# Nanobody mutants against a bacterial acyl carrier protein

Target, a bacterial acyl carrier protein: MSRDDLIQKLIELASKRFERPAAELAPDADFFEKLGIDSFQAMELMTDLEEEFDIEIPDYELQGVNTFTKLAEVIEPRL

Starting nanobody, numbered sequentially: EVQLVESGGGLVQAGGSLRLSCAASGSISGIIEMGWYRQAPGKQRVVVASITSDGYTRYSNSVKGRFTISRDNAKNTVYLQMNSLKPEDTAVYYCWLLRNNHSFYWGQGTQVTVSS

Modelled complex:
Amino acid sequence: MSRDDLIQKLIELASKRFERPAAELAPDADFFEKLGIDSFQAMELMTDLEEEFDIEIPDYELQGVNTFTKLAEVIEPRL
Amino acid sequence: EVQLVESGGGLVQAGGSLRLSCAASGSISGIIEMGWYRQAPGKQRVVVASITSDGYTRYSNSVKGRFTISRDNAKNTVYLQMNSLKPEDTAVYYCWLLRNNHSFYWGQGTQVTVSS
């Protein structure tokens, strides 16, 4: 799976979880400041991602992760 | 450089109650939200509850009506009151914190074991 394909997949999962159009979820926009995603929603999305990809992401690797692009960078090595 | 210290875990019988605490220290200006998730051995993490700095609470469906999250802004501490505990609630409970600079922080966890 290419990195761009992964980013798109993450956006689709978030779109479904948050019931928001995927077009609103720009890959380099800050989740909290620009996209209005709160911490609860972010943690829910992490659970969905771990289930979707059958992976475990260590908490320390999520520090500072605030965009779909950065999230893809953390997930990609674990696929 | 934020430290989160969870406490209040332990062994309790089904139907019992526990109260978890999570105290935040260090560079803690601008806290937007604090919350709890849990993870049982070999299972995915599961969000439990969160509370915003202005007091807005959210719960997962599995704990609604049984768990209550609250916070003490003066102490930068969040609490999770867990009532009507079930063996399925057995897990390590982790506190997390989001600051307005978009940094997430997690604690070390506190074990909750619910025996039947």
């Amino acid at each position: 799976m290419s990195r761009d394909d992964l980013i798109q997949k993450l956006i689709e999962l978030a779109s479904k979880r948050f019931e928001r159009p995927a077009a609103e979820l720009a890959p380099d926009a800050d989740f909290f400041e620009k996209l209005g995603i709160d911490s609860f929603q972010a943690m829910e999305l992490m659970t969905d991602l771990e289930e979707e990809f059958d992976i475990e992401i260590p908490d320390y690797e999520l520090q500072g992760v605030n965009t779909f692009t950065k999230l893809a960078e953390v997930i990609e090595p674990r696929l | 450089e934020v430290q989160l210290v969870e406490s209040g875990g332990g062994l309790v019988q089904a139907g019992g109650s526990l109260r978890l605490s999570c105290a935040a220290s260090g560079s803690i200006s601008g806290i937007i939200e604090m919350g709890w998730y849990r993870q049982a051995p070999g299972k995915q993490r599961v969000v439990v509850a969160s509370i915003t700095s202005d007091g807005y609470t959210r719960y997962s469906n599995s704990v609604k009506g049984r768990f209550t999250i609250s916070r003490d802004n003066a102490k930068n501490t969040v609490y999770l009151q867990m009532n009507s505990l079930k063996p399925e609630d057995t897990a390590v409970y982790y506190c997390w914190l989001l600051r307005n600079n978009h940094s997430f922080y997690w604690g070390q966890g506190t074990q909750v074991t619910v025996s039947s």

All structures and binding outcomes here are computer predictions, not measurements.

## 1. F104Y

F104Y adds a hydroxyl in CDR3 of the starting design, which has no reliable pose and so no assignable contacts. It seems that the replacement is unfavorable to predicted binding. The mutant also lacks a reliable pose, leaving the cause unknown.

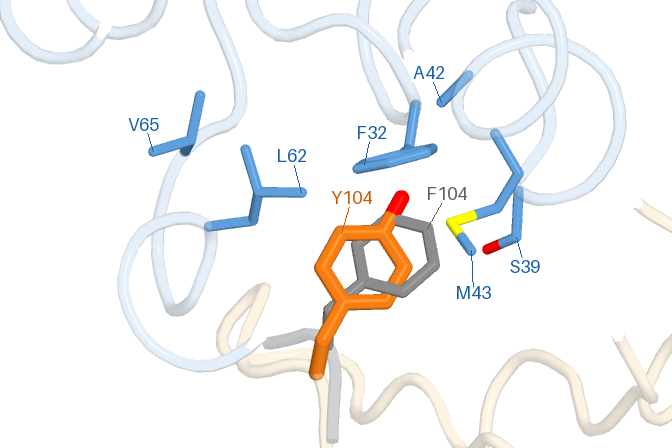
F104Y near target F32, S39 and M43, with the old side chain gray, the new one orange and target residues blue. Dashes in these pictures mark polar contacts in a single prediction; the discussion ignores those that don't recur across predictions.

## 2. S50I

S50I replaces a small polar CDR2 residue, again with no assignable contacts. Predicted binding under S50I is improved, and this mutant becomes the parent. A defined pose emerges, with I50 against target D38 and F40. The branched hydrocarbon probably gives that phenyl ring a nonpolar partner.

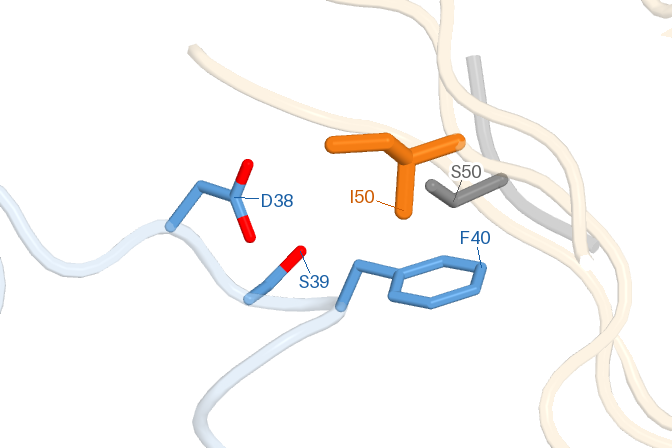
S50I with target D38, S39 and F40.

## 3. Y59F/L98I/Y105H

In the parent, Y59 in CDR2 grazes target F40, while L98 and Y105 in CDR3 rest on target F32 and Q63, respectively. With all three replaced, predicted binding goes down. The pose becomes uncertain, and no single replacement can be blamed.

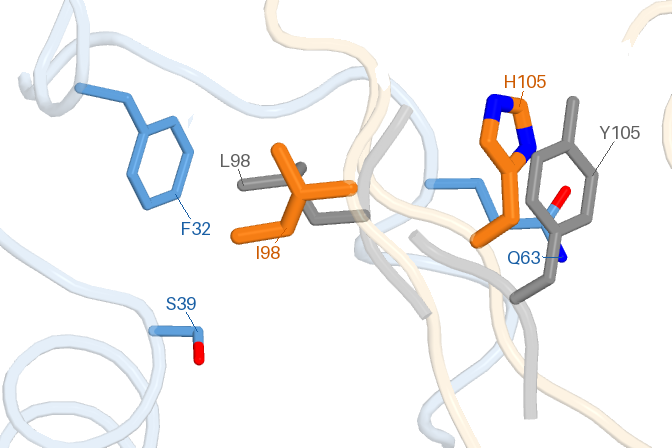
L98I and Y105H with target F32, S39 and Q63.

## 4. Y59F/F104M/Y105F

Two tyrosines, which touch target F40 and Q63, lose their hydroxyls, and F104, which lies on target F32 and S39, becomes methionine. The combination appears favorable to predicted binding and is carried forward. F59 and F105 keep the tyrosines' contacts, M104 meets target S39 and M43, and binder W96 gains target F40. Flexible methionine may fit this surface better, although its contribution is not isolated.

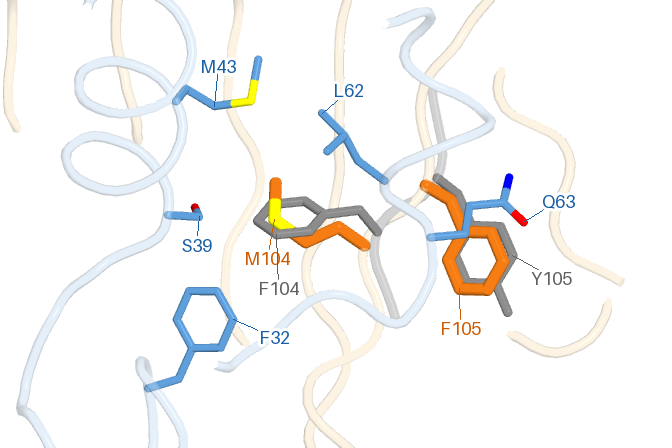
F104M and Y105F with target F32, S39, M43, L62 and Q63.

## 5. T52H/S103N

Neither T52 in CDR2 nor S103 in CDR3 touches the target consistently. Modelled binding under T52H/S103N is improved, and both are kept. N103 brushes target G64, H52 has no stable partner, and binder E33 now lies near the like charge of target D38. These contacts do not explain the gain.

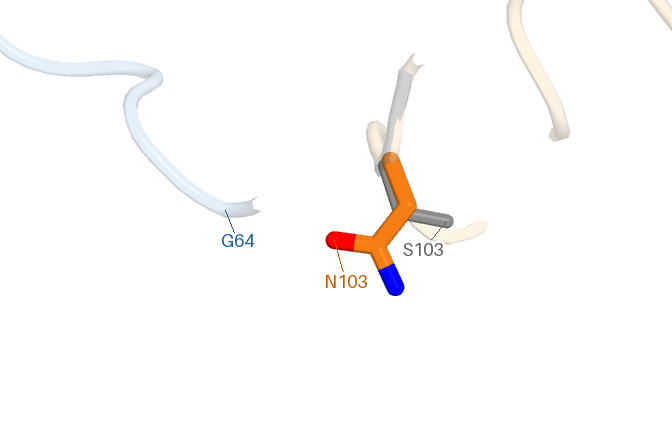
S103N with target G64.

## 6. E33K

Binder E33 in CDR1 hydrogen-bonds to the side chain and backbone of target S39 and rests against the similarly charged target D38. On reversing its charge, predicted binding falls sharply. No dependable pose remains. Lysine cannot accept hydrogen bonds, and this loss probably outweighs any relief of repulsion.

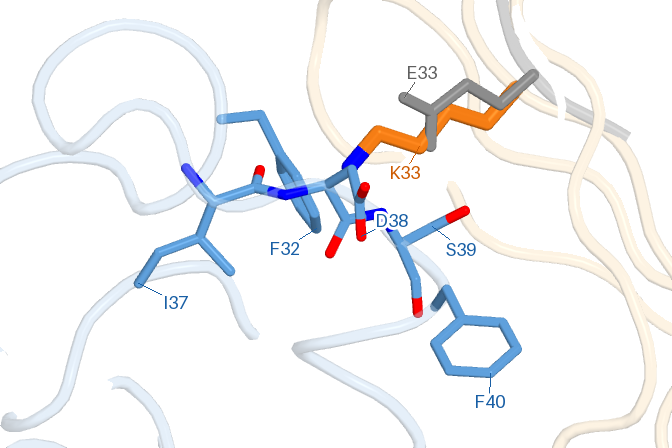
E33K laid onto the parent's pose, with target D38, S39 and F40.

## 7. L98A

L98A shortens a CDR3 side chain that contacts target F32 and S39. The replacement seems favorable to computed binding and joins the parent. A98 only skims target S39, but binder H52 now hydrogen-bonds to target D38, R45 bonds to the backbone of target I57, and I50 reaches target S39. Binder E33 no longer crowds the charge of target D38. Removing bulk may let the surrounding residues settle more favorably.

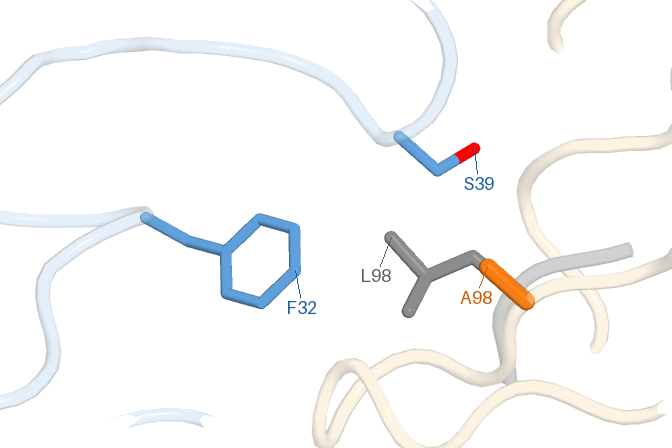
L98A with target F32 and S39.

## 8. N101R

N101R adds a long, positive side chain at a CDR3 position with no persistent target contact. Predicted binding under N101R is severely impaired. The pose is no longer well defined, which the old residue's contacts cannot explain.

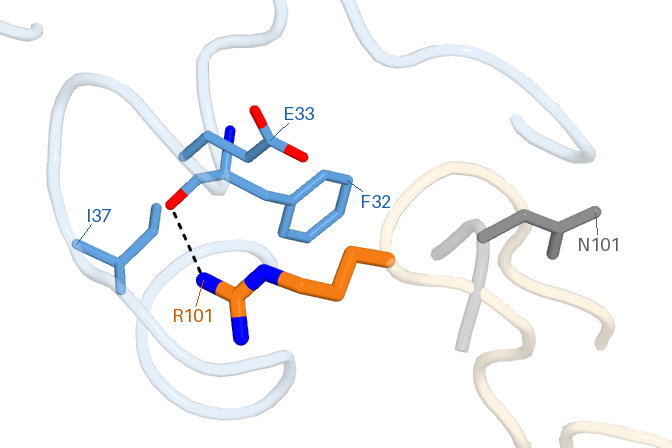
N101R with target F32, E33 and I37.

## 9. I50L/R58L/A98Y

I50 lies on target D38, S39 and F40, and A98 skims target S39. R58 in CDR2 forms a salt bridge with target D38, rests on target F40 and Q41, and hydrogen-bonds to the latter. For the triple mutant, predicted binding drops steeply. No reliable pose is found. Removing the salt bridge is a plausible cause, though tyrosine may also crowd position 98.

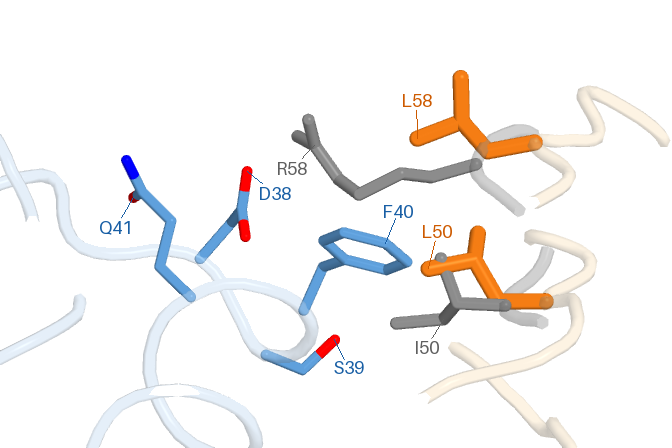
I50L and R58L with target D38, S39, F40 and Q41.

## 10. Y56F/R58Y/F59L

This CDR2 mutant replaces R58, the partner of target D38, F40 and Q41, along with Y56 and F59, which lightly touch target D38 and F40, respectively. The set appears highly unfavorable to predicted binding and is dropped. The pose is unresolved. Tyrosine cannot supply arginine's charge, but the three effects are not separable.

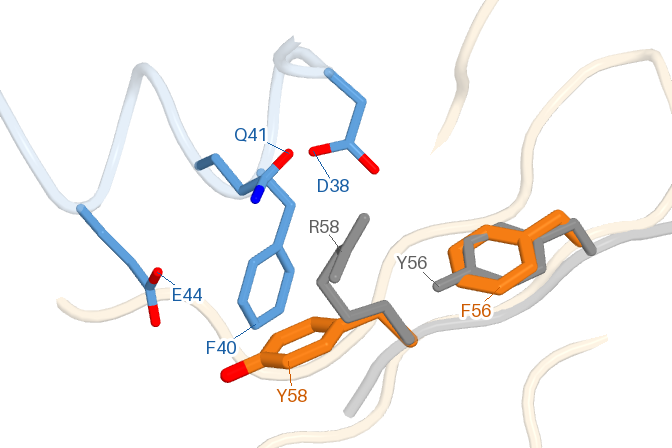
R58Y and Y56F laid onto the parent's pose, with target D38, F40, Q41 and E44.

## 11. F59I

F59I exchanges a ring at the edge of target F40 for a branched side chain. Computed binding under F59I is impaired. I59 has no lasting contact, and binder E33 again approaches the charge of target D38. The ring may help position CDR2 despite its marginal contact.

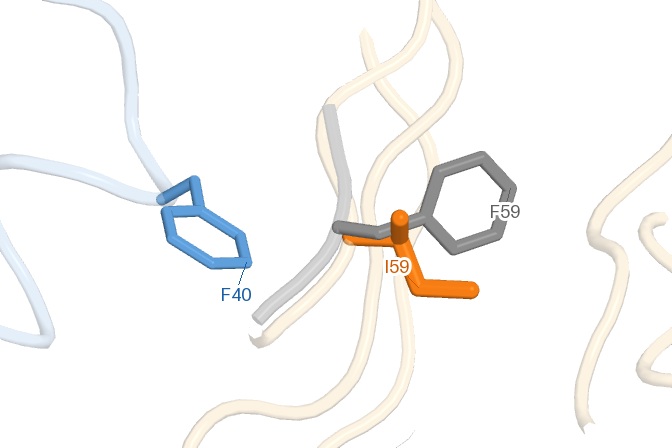
F59I with target F40.

## 12. R58K

R58K keeps the positive charge of the residue that engages target D38, F40 and Q41. Predicted binding goes down markedly. K58 retains the salt bridge and the contact with target F40 but loses target Q41, while binder H52 lets go of target D38. Charge alone seems insufficient: arginine's flat guanidinium group can donate hydrogen bonds to several partners at once.

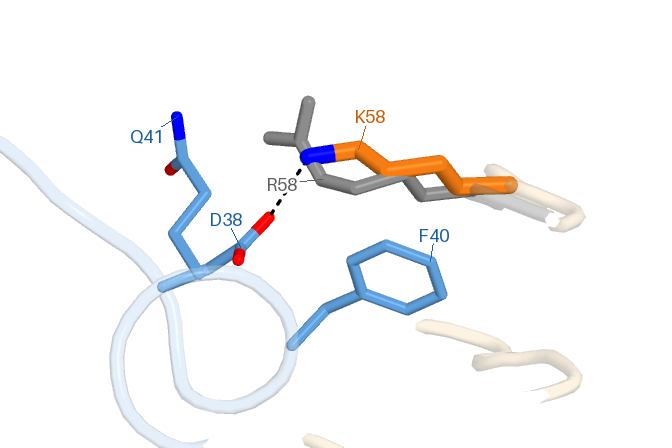
R58K with target D38, F40 and Q41.

## 13. R58L

R58L, now alone, puts a nonpolar residue in place of the arginine bridging target D38 and Q41. It proves strongly unfavorable to modelled binding. No dependable pose survives. Leucine offers neither charge nor side-chain hydrogen bonds, and this replacement could by itself account for the result of mutant 9.

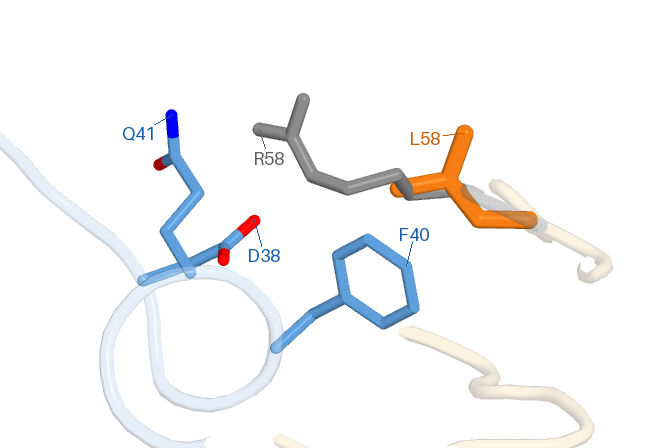
R58L with target D38, F40 and Q41.

## 14. R58G

R58G removes the side chain that contacts target D38, F40 and Q41. Predicted binding under R58G is greatly impaired. The pose is again uncertain. With lysine, leucine and glycine all faring poorly, the site probably needs arginine's combination of reach, charge and hydrogen bonding.

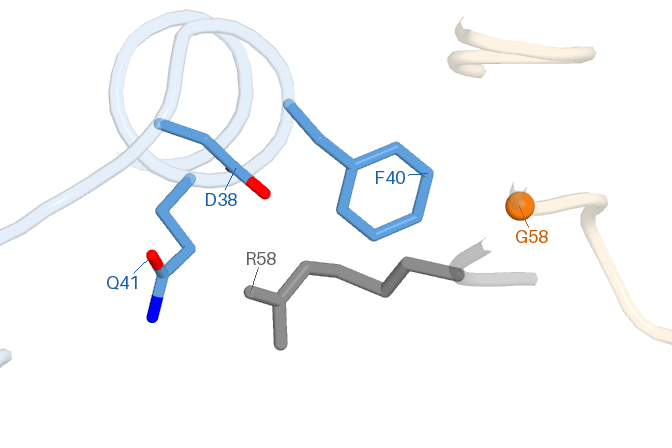
R58G with target D38, F40 and Q41.

## 15. N100E

N100E introduces a negative charge at a CDR3 position that has no regular target partner. Predicted binding goes up, and the mutant becomes the parent. E100 makes no consistent contact either, so the contacts leave the gain unexplained.

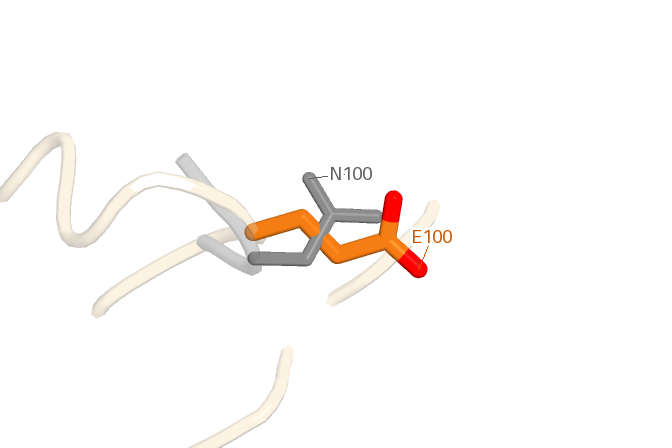
N100E, with no target residue close enough to be drawn.

## 16. I50S/H52K/M104F

I50, on target D38, S39 and F40, and M104, on target S39 and M43, revert to their starting residues. H52, hydrogen-bonded to target D38, becomes lysine. Together they appear very unfavorable to predicted binding. K52 gains a salt bridge to target D38 and F104 a backbone hydrogen bond to target Q63, but S50 touches only target F40, and binder Y37 loses its packing against target D59. Poorer packing may outweigh the new polar bonds, though no replacement is isolated.

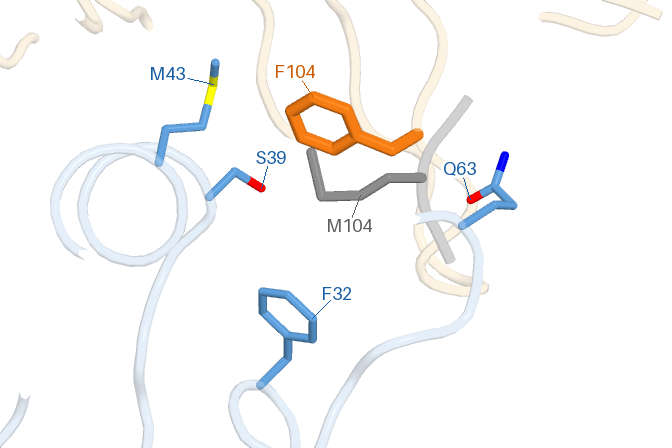
M104F with target F32, S39, M43 and Q63.

## 17. Y56S

Y56S removes a CDR2 ring that has no persistent target contact in this parent. Computed binding under Y56S is essentially preserved, and the parent stands. S56 likewise has no partner. Binder W96 gains target M43 as W106 loses it, among other shifts. The ring appears dispensable.

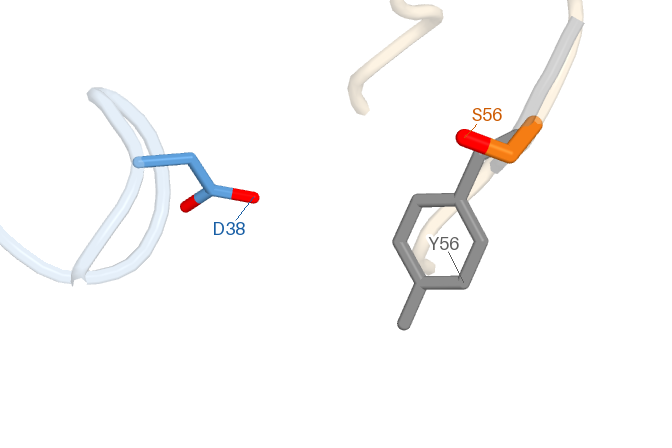
Y56S with target D38.

## 18. E33Q/F59Y

Binder E33, which touches target D38 and hydrogen-bonds to target S39, becomes a neutral amide, and F59, beside target F40, regains its hydroxyl. Predicted binding falls heavily. The mutant has no reliable pose. Earlier parents held a pose with Y59, so the likelier cause is loss of the carboxylate, a stronger acceptor than an amide. This fits E33K, but E33Q is not tested alone.

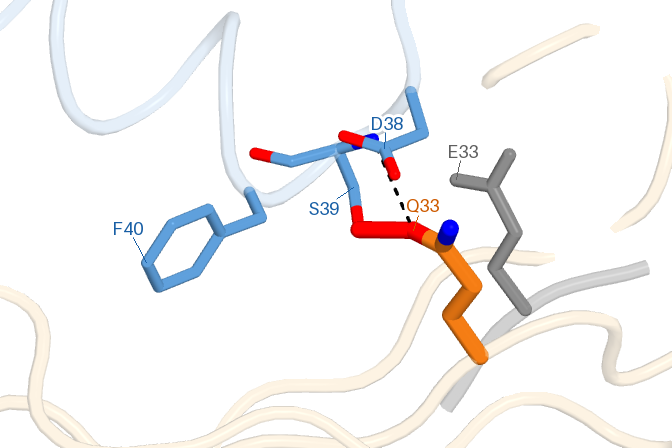
E33Q with target D38, S39 and F40.

## 19. Y56S/N101R

Y56 has no stable partner, and N101 now grazes target N66. The pair of replacements seems inconsequential for predicted binding, and the parent is retained. S56 stays free of steady contacts and R101 grazes target N66. Unlike mutant 8, this one carries E100 and S56. The neighboring E100 may offset arginine's charge, but that is not isolated.

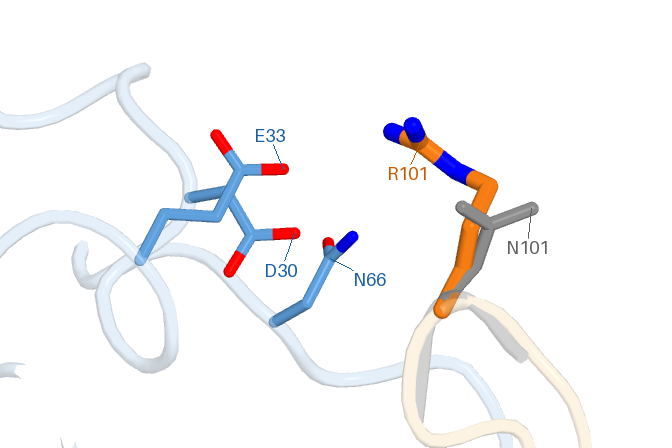
N101R with target D30, E33 and N66.

## The best design and what the target favors

The best design is mutant 15, which carries S50I/T52H/Y59F/L98A/N100E/S103N/F104M/Y105F. It has a confidently modelled interface and far better predicted binding than the start.

Its sequence: EVQLVESGGGLVQAGGSLRLSCAASGSISGIIEMGWYRQAPGKQRVVVAIIHSDGYTRFSNSVKGRFTISRDNAKNTVYLQMNSLKPEDTAVYYCWLARENHNMFWGQGTQVTVSS

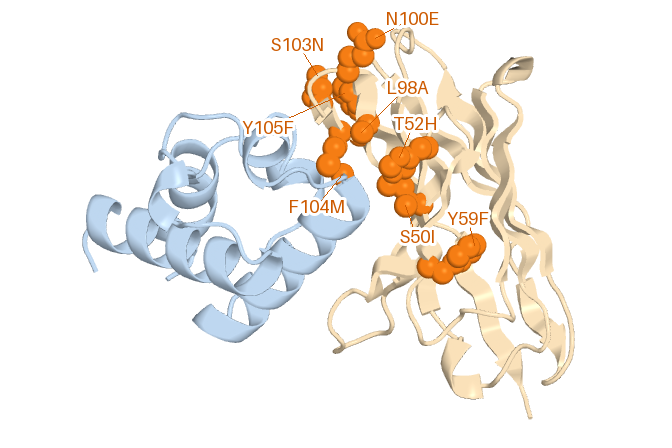
The final complex, with the target pale blue, the binder pale orange and side chains that differ from the start as orange spheres.

The predictions favor a binder built around target D38, S39, F40 and Q41. The best-supported choices are arginine at 58, pairing with target D38 while resting on target F40 and Q41, glutamate at 33, accepting hydrogen bonds from target S39, and nonpolar isoleucine at 50. Binder H52 adds a hydrogen bond to target D38. Small alanine is preferred to leucine at 98, and phenylalanine to isoleucine at 59. E100 helps without a visible contact, and position 56 tolerates serine.

Nonpolar and aromatic residues extend the modelled interface: binder V47 and W96 cover target F40, Y37, M104 and W106 cover target M43, and F105 and W106 meet target Q63. Binder R45 forms a salt bridge with target E50. Of these, only M104 and F105 were varied, and never alone in a posed complex.

The predictions argue against replacing binder R58, even with lysine, and against removing the carboxylate of binder E33. Adding positive charge near target D38 does not by itself improve predicted binding, and arginine at 101 is tolerated in only one of the two backgrounds tried.